# Mutating a nanobody against a bacterial Roadblock/LAMTOR2 domain-containing protein

Target sequence: MTINTAKLESILQNFVTGASDVQGAALVSPDGLPLASSLPGEMDEERVSAMSAAMLSLGERIGSELARGFLDRIFVEGDQGYGILTNCGEYAVLLVLASKAAKQGVLMLEIKRVIPELKAALN

Starting nanobody sequence: QLQLVESGGGLVQAGGSMRLSCAASGSIIGQTMGWHRQAPGKQRELVAAIAESITTYDDSVKGRFTISRDNTKNTVYLQMNSLKVEDTAVYYCARLFMGGGGFMYWGQGTQVTVSS

Predicted structure:
Amino acid sequence: MTINTAKLESILQNFVTGASDVQGAALVSPDGLPLASSLPGEMDEERVSAMSAAMLSLGERIGSELARGFLDRIFVEGDQGYGILTNCGEYAVLLVLASKAAKQGVLMLEIKRVIPELKAALN
Amino acid sequence: QLQLVESGGGLVQAGGSMRLSCAASGSIIGQTMGWHRQAPGKQRELVAAIAESITTYDDSVKGRFTISRDNTKNTVYLQMNSLKVEDTAVYYCARLFMGGGGFMYWGQGTQVTVSS
């Protein structure tokens, strides 16, 4: 299996710079391995990836054990912005960091548009 | 790494029944599990998934297949009834995430052959 990291990082970089109010993005395996990212320089890719996997694990348990069903996405909303974890193909999840100014509907549309590009590059 | 071992496949006549088992090397509590199948010359497809008590099925198997789990045995089952020749495939057990869209660990699979 060969992952085209350079292409994935290019897609993420374009997404972060082109999308309104997106501050960073990371593509992470469900086990917490970083696959690609475009993050602010002070953020540690490995720690962000580990936190994403931990969040996925707890979200899966809530969906399963509390009868919410199959997990679709996770929203973290703070007073400084949002963290959104969503599916990105068979091997990865996408974490998106957005500023407080983000309109959630617009952000979800922008995420929906980038997912097919990332999936294609993960093949 | 979680290891999954499928068993219970074999040859069965159309209209018959078969039960597949998937033994996991560790706890499956809180995890979404599923069955995929791959027929010769076709792509692998999700057949059924289970998140503790909530299940989903491919339309082609609804009403005929039942997925279940026993967390104390770390085992997932697929009960297949009213089998059809088109159910012939290698069946794989998998750990799923994000509703079955995520990376999965799967074993070698178990062959199910339905004869007319």

The site on the target had a helical side, with Leu56, Glu60, Arg61, Ser64 and Glu65, followed by a loop bearing Phe70, Leu71 and Asp72. The strands and turn from Leu85 to Val93, together with Pro30, completed it. Of the nanobody's complementarity-determining regions (CDRs), CDR1 and CDR2 lay near target Ser64 and Phe70, while CDR3 reached across Leu56 and the strands. Residues are numbered sequentially along each chain, not by an antibody scheme.

Every structure, and every verdict on whether a mutation helped, hurt or preserved binding, came from computation rather than measurement. Each mutant was made from, and compared with, the best design up to that point, called the parent sequence.

## CDR3 against the helix and strands

The first mutation changed binder methionine 98 to threonine. Met98 had rested against target Leu56, Leu71, Leu85, Thr86, Asn87 and Val93, with a hydrogen bond from its backbone to Glu60. Predicted affinity was lower, and the parent sequence was kept. The mutant could not be placed reliably on the target, but a short, polar threonine probably could not fill this largely hydrophobic pocket.

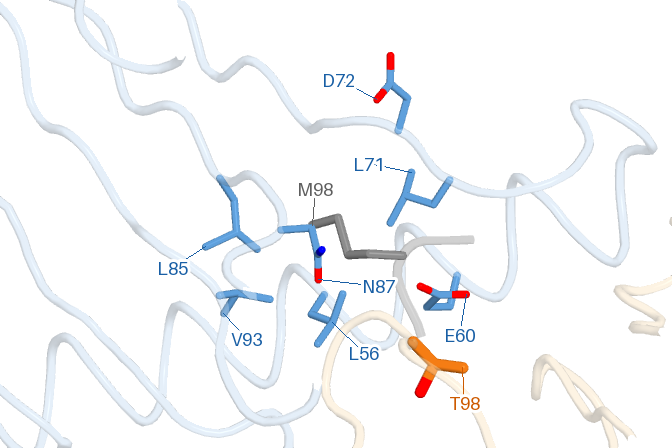
Methionine 98 to threonine, laid onto the parent's pose, with the old side chain gray, the new one orange and target residues, including Leu56, Leu71 and Val93, blue. Throughout, dashed lines are the polar contacts of just the one model drawn; the text counts only contacts that most of the models share.

The same pocket residue was next changed from methionine 98 to histidine. This mutant underperformed in silico and gave no dependable pose. A rigid, polar ring was presumably a poor substitute for a flexible, nonpolar chain.

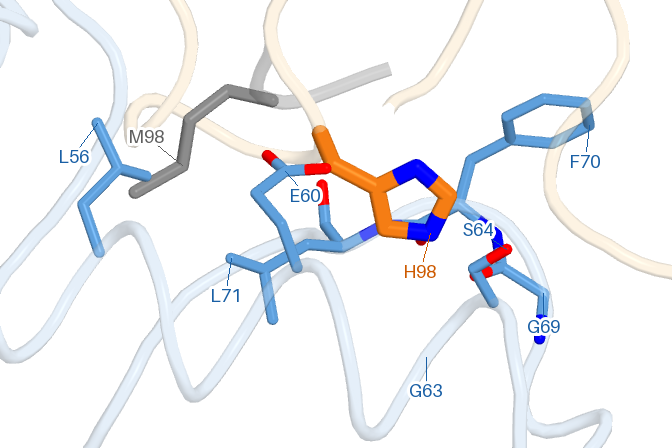
Methionine 98 to histidine, laid onto the parent's pose near target Leu56, Glu60 and Leu71.

## CDR1 and CDR2 around Ser64 and Phe70

Mutating glycine 30 to aspartate altered a CDR1 residue that had only grazed target Glu60, Arg61, Ser64 and Glu65. The change was predicted to impair binding. The resulting geometry was uncertain, though a side chain here may have crowded the helix or restricted the binder's loop, with nearby glutamates adding repulsion.

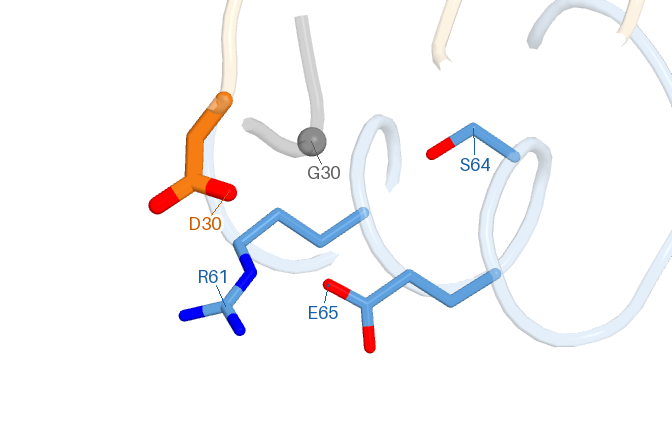
Glycine 30 to aspartate, beside target Arg61, Ser64 and Glu65.

In CDR2, alanine 51 to glycine removed a methyl group that had sat against target Ser64 and Phe70. The mutant was less likely to bind, by the model. No trustworthy complex emerged; lost packing or a more flexible loop could have been responsible.

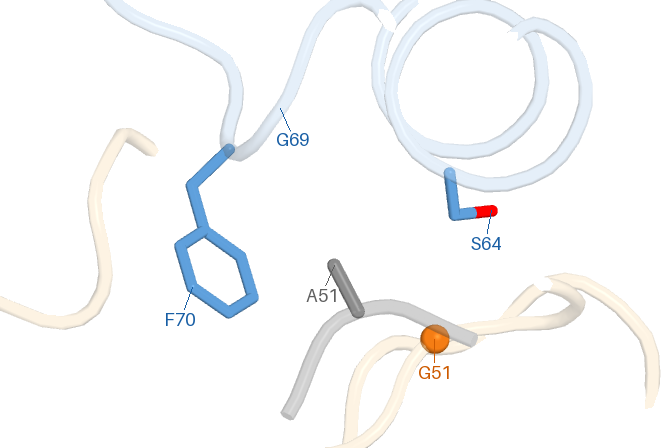
Alanine 51 to glycine, with target Ser64, Gly69 and Phe70.

Threonine 56 to lysine replaced another binder residue in contact with target Phe70. This mutant outperformed the starting design in silico and became the parent sequence. Lys56 still lay against Phe70 and gained no new partner, so the contacts did not explain the improvement, although lysine's long hydrocarbon stem may have suited the ring.

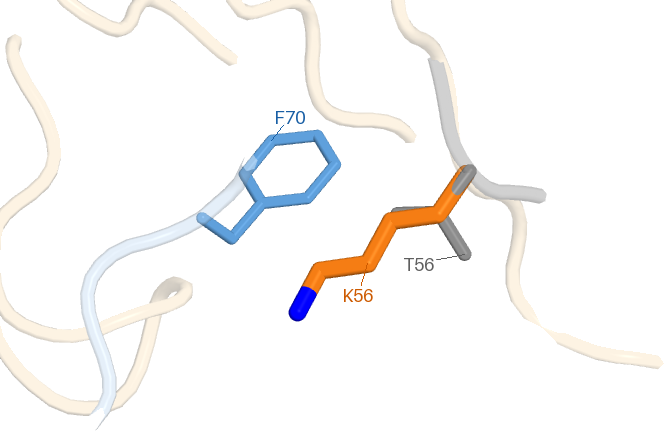
Threonine 56 to lysine, next to target Phe70.

## CDR3 at the Glu90 turn

The next mutation was phenylalanine 103 to valine. Binder Phe103 had leaned on target Glu90, and their backbones had shared a hydrogen bond. Predicted affinity was higher, and Val103 was carried forward. The backbone bond survived, suggesting that the position needed its main chain more than a bulky ring.

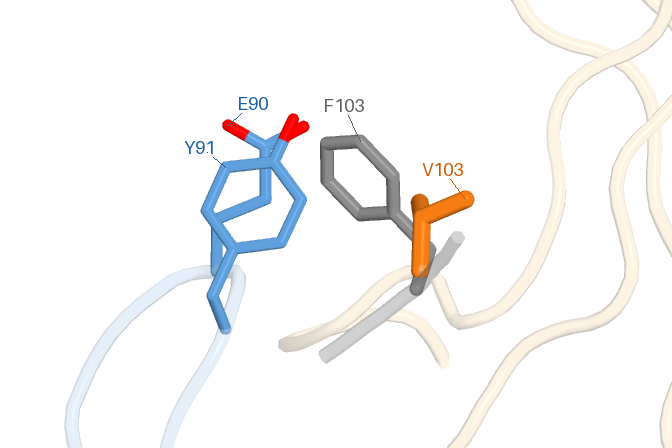
Phenylalanine 103 to valine, with target Glu90 and Tyr91.

## CDR2 over Phe70

Alanine 51 to isoleucine enlarged the binder side chain facing target Ser64 and Phe70. The mutant underperformed in silico. Ile51 kept those neighbours and reached Gly69, but the backbone of binder Glu52 lost its hydrogen bond to Ser64. Taken with the glycine result, this suggested a space suited to a methyl group, where more bulk displaced the loop.

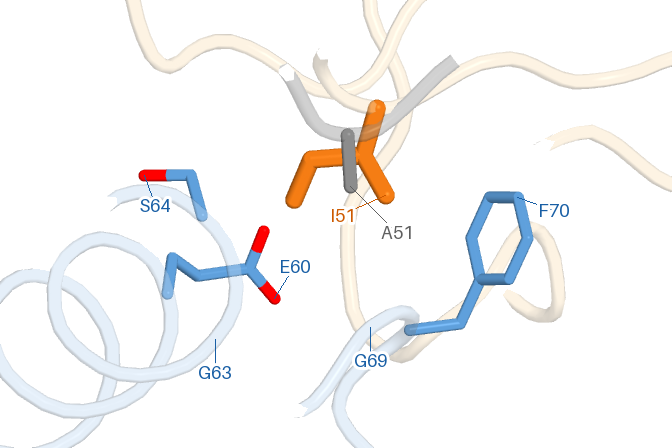
Alanine 51 to isoleucine, among target Ser64, Gly69 and Phe70.

Binder Thr55 had made only glancing contact with target Phe70. Changing threonine 55 to tryptophan was predicted to impair binding, so threonine stayed. The large ring engaged Phe70 no more closely, and the contacts offered no clear cause.

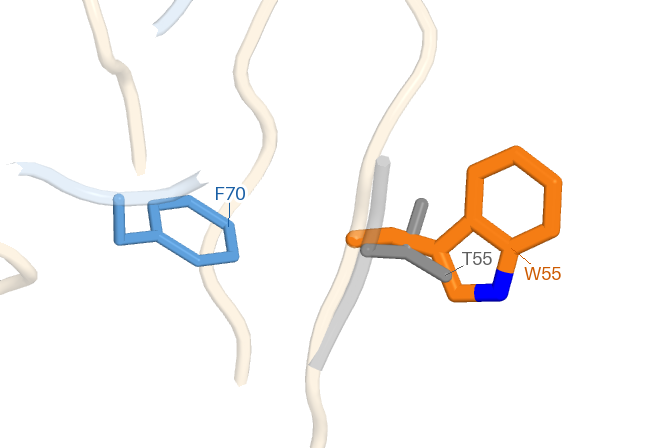
Threonine 55 to tryptophan, near target Phe70.

## CDR3 beside Asp72

Glycine 101 to arginine added a long, positive side chain where the parent sequence had only brushed target Asn87, Gly89 and Glu90. The mutation was predicted to improve binding and was retained. Arg101 formed a salt bridge with target Asp72, hydrogen-bonded to the backbones of Leu71 and Asp72, and lay against Asn87. These interactions apparently outweighed binder Met98's loss of contact with Leu85 and Val93.

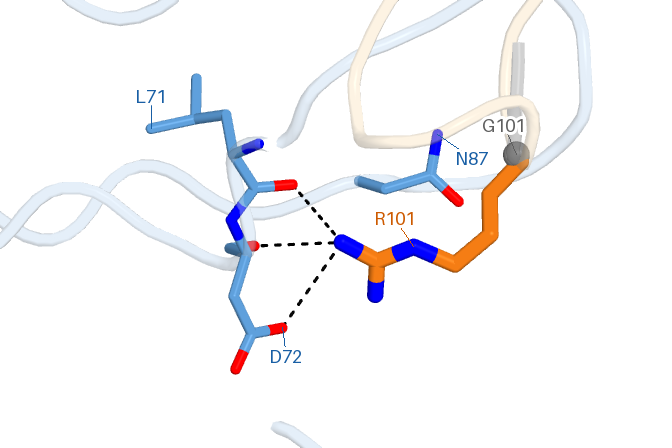
Glycine 101 to arginine, with target Leu71, Asp72 and Asn87.

## CDR1 and CDR2 at Ser64

One mutant combined glutamine 31 to leucine with glutamate 52 to glycine. Binder Gln31 had scarcely reached target Ser64, whereas Glu52 had pressed against it and bonded to it through the backbone. Predicted affinity was higher, and both mutations entered the parent sequence. Leu31 remained peripheral, and Gly52 kept the hydrogen bond. Elsewhere, binder Met98 gained contact with target Asp72, while binder Ile54 lost contact with Ala67. Removing a negative charge that had started near target Glu65 may have helped, but neither mutation was tested alone.

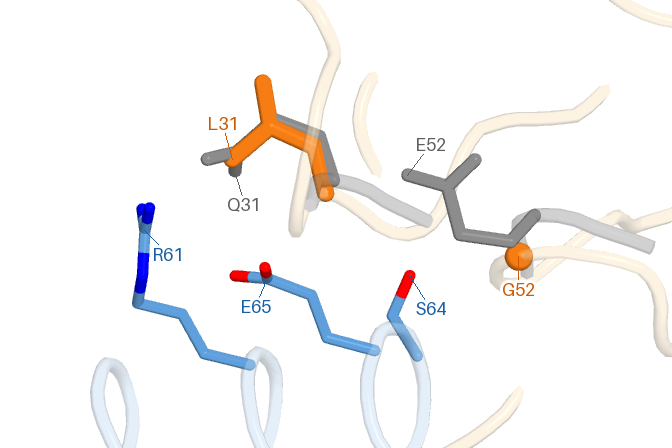
Glutamate 52 to glycine and glutamine 31 to leucine, by target Arg61, Ser64 and Glu65.

## CDR3 around Pro30 and Tyr91

Isoleucine 29 to asparagine was paired with phenylalanine 97 to tryptophan. Binder Ile29 had skimmed target Arg61 and Glu65, while Phe97 had nestled among Pro30, Leu56, Tyr91, Ala92 and Val93. Predicted affinity was far lower. Both new residues kept the same neighbours, but binder Val103 lost its packing and backbone bond with Glu90, and framework Trp106 lost a hydrogen bond to target Tyr91. The larger ring may have pushed CDR3 out of place, although Asn29 could have contributed.

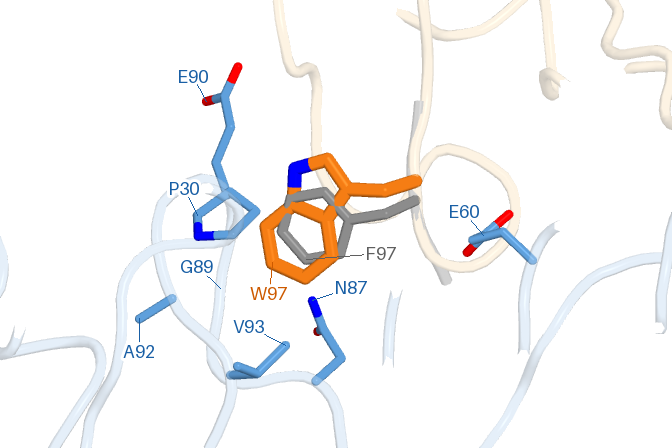
Phenylalanine 97 to tryptophan, near target Pro30, Glu90, Ala92 and Val93.

Valine 103 to leucine lengthened the binder side chain resting on target Glu90. Predicted affinity was essentially unchanged, and valine stayed. Leu103 preserved the Glu90 interactions and also touched Tyr91. Binder Arg44 replaced Trp106 as Tyr91's hydrogen-bond partner, and binder Ile29 settled against Glu65. Either aliphatic residue seemed acceptable at position 103.

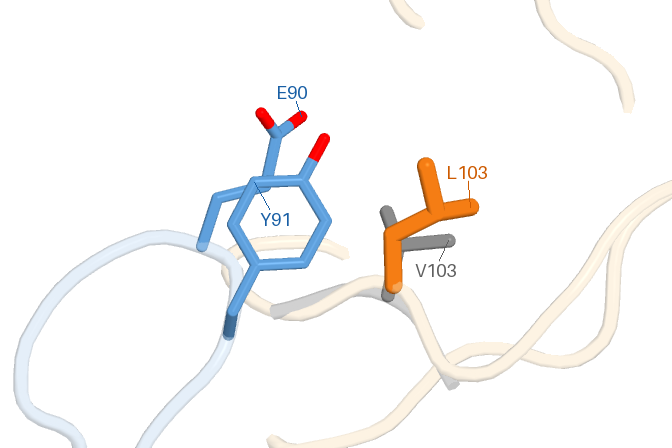
Valine 103 to leucine, with target Glu90 and Tyr91.

Alanine 51 to leucine and phenylalanine 97 to threonine together altered the binder's contacts with target Ser64 and Phe70 and with the hydrophobic patch around Pro30. The mutant was far less likely to bind, by the model. Its position on the target was unresolved. Crowding at 51 and loss of the ring at 97 were both plausible causes, but could not be separated.

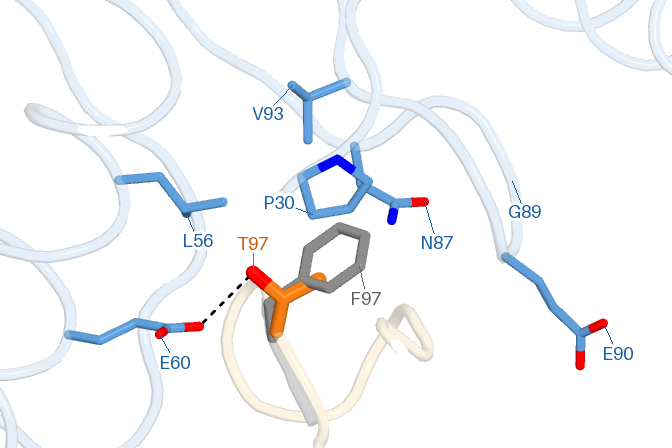
Phenylalanine 97 to threonine, near target Pro30, Leu56 and Val93.

## The charged residues from Arg61 to Asp72

Leucine 31 to isoleucine was combined with glycine 52 to arginine. Binder Leu31 had lain at the fringe of target Ser64, to which the Gly52 backbone was bonded. The mutant underperformed in silico. Yet Arg52 kept that bond and engaged target Glu65 through packing, a salt bridge and a hydrogen bond to its backbone. Binder Gly30 also bonded to Glu65, Ile54 regained target Ala67, and Met98 exchanged Asp72 for Val93. These richer contacts did not explain the decline, and neither mutation could be singled out.

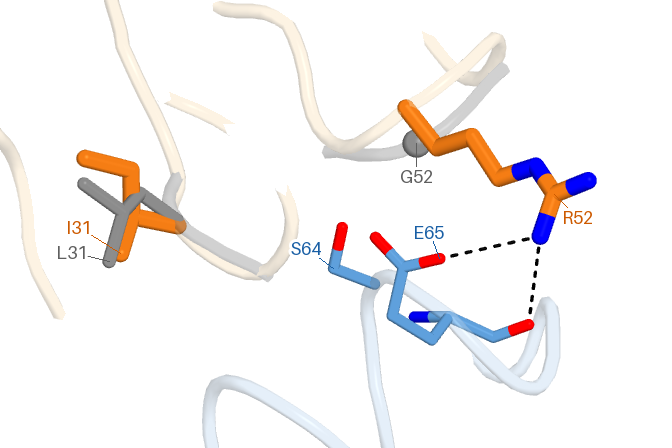
Glycine 52 to arginine and leucine 31 to isoleucine, beside target Ser64 and Glu65.

Another mutant carried alanine 51 to serine and arginine 101 to leucine. Binder Ala51 had touched target Ser64 and Phe70, and Arg101 had engaged Leu71, Asp72 and Asn87. The pair was predicted to impair binding severely. Ser51 retained only Phe70 and Leu101 only Asn87, while binder Phe97 lost Ala92 and Met98 lost Asp72. Leucine's inability to reproduce arginine's polar interactions probably mattered, though the serine may have shared responsibility.

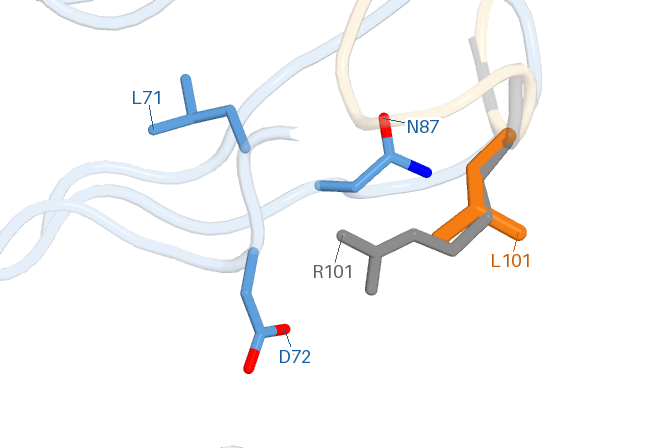
Arginine 101 to leucine, with target Leu71, Asp72 and Asn87.

Glycine 30 to arginine placed a positive charge where the binder had lightly touched the target helix from Glu60 to Glu65. Predicted affinity was lower. Arg30 lay against target Arg61 and Glu65, forming a salt bridge with the glutamate but approaching the arginine's like charge, and binder Met98 lost contact with Asp72. Since aspartate had also fared worse, this surface of mixed charge seemed to suit glycine better than a side chain of either sign.

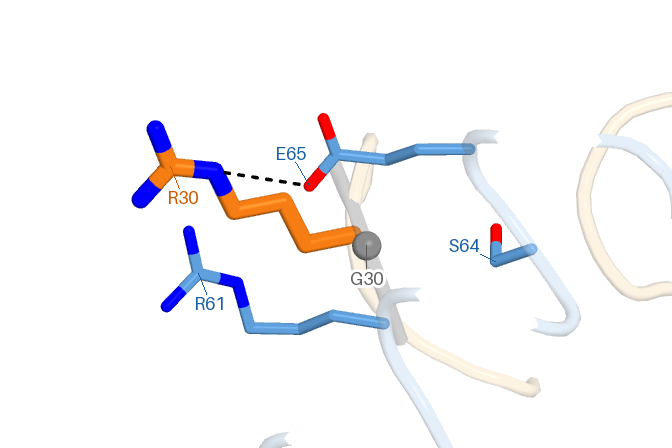
Glycine 30 to arginine, beside target Arg61, Ser64 and Glu65.

## CDR3 over Leu56

Phenylalanine 97 to tyrosine and methionine 98 to isoleucine changed adjacent binder residues that had both contacted target Leu56, the first also reaching Pro30 and the second Leu71. The mutant underperformed by a wide margin in silico. Tyr97 hydrogen-bonded to the target backbone from Gly89 to Ala92 but left Leu56. Ile98 gained Val93 but lost Leu71, Asp72 and the bond to Glu60. Binder Gly99 gained a backbone bond to Leu71, while Arg101 lost its bonds to the target backbone and Val103 its packing on Glu90. The new bonds apparently did not compensate for a rearranged CDR3, whichever mutation caused it.

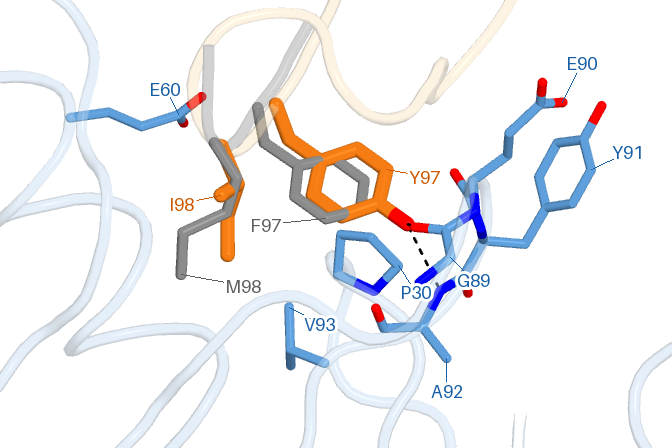
Phenylalanine 97 to tyrosine and methionine 98 to isoleucine, with target Pro30, Glu60 and Gly89 through Val93.

Methionine 98 to leucine substituted a residue of similar size where the binder met target Leu56, Leu71, Asp72, Thr86 and Asn87. Predicted affinity was much lower, and methionine stayed. Leu98 kept the Glu60 bond and all those neighbours except Asp72. Binder Gly99 replaced Arg101 in bonding to the Leu71 backbone, and Phe97 gained contact with Glu90. These modest shifts hardly accounted for so large a drop, but all the replacements at 98 were consistent with a pocket that preferred a flexible, unbranched chain.

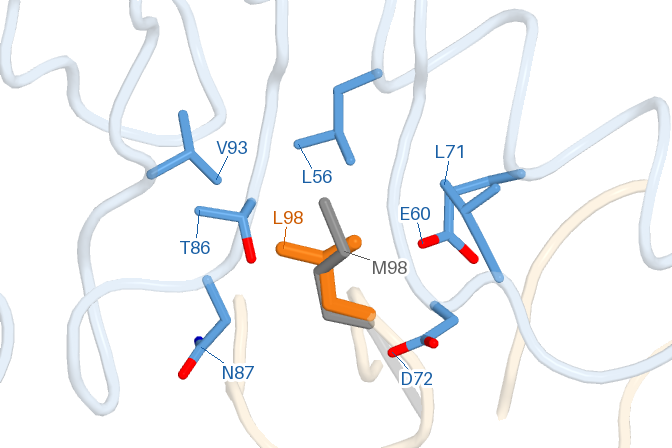
Methionine 98 to leucine, among target Leu56, Glu60, Leu71, Asp72 and Asn87.

## The interface as a whole

The best design carried glutamine 31 to leucine, glutamate 52 to glycine, threonine 56 to lysine, glycine 101 to arginine and phenylalanine 103 to valine. It far outperformed the starting nanobody in silico, and its interface was modelled with confidence.

Final nanobody sequence: QLQLVESGGGLVQAGGSMRLSCAASGSIIGLTMGWHRQAPGKQRELVAAIAGSITKYDDSVKGRFTISRDNTKNTVYLQMNSLKVEDTAVYYCARLFMGGRGVMYWGQGTQVTVSS

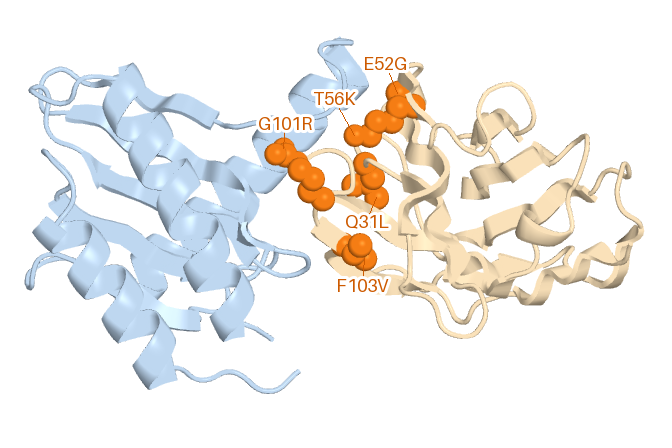
The whole final complex, with the target pale blue, the binder pale orange and side chains that differ from the start as orange spheres.

The predictions favored a binder anchored through CDR3, with phenylalanine at 97 on the target's Pro30 patch, methionine at 98 between Leu56 and Leu71, and arginine at 101 paired with Asp72. At 103, either valine or leucine supported the backbone bond to Glu90. Against target Phe70, they favored a small alanine at binder position 51 and lysine at 56, supported by Thr32, Ala49 and Ile54. Facing the helix, glycine was preferred at 30, as was the combination of Leu31 and Gly52.

The predictions argued against replacing Met98, resizing Ala51, charging position 30 or placing tryptophan at 55. Changes to Phe97 also fared poorly, though each came with a second mutation. Extra hydrogen bonds and salt bridges did not by themselves ensure higher predicted affinity.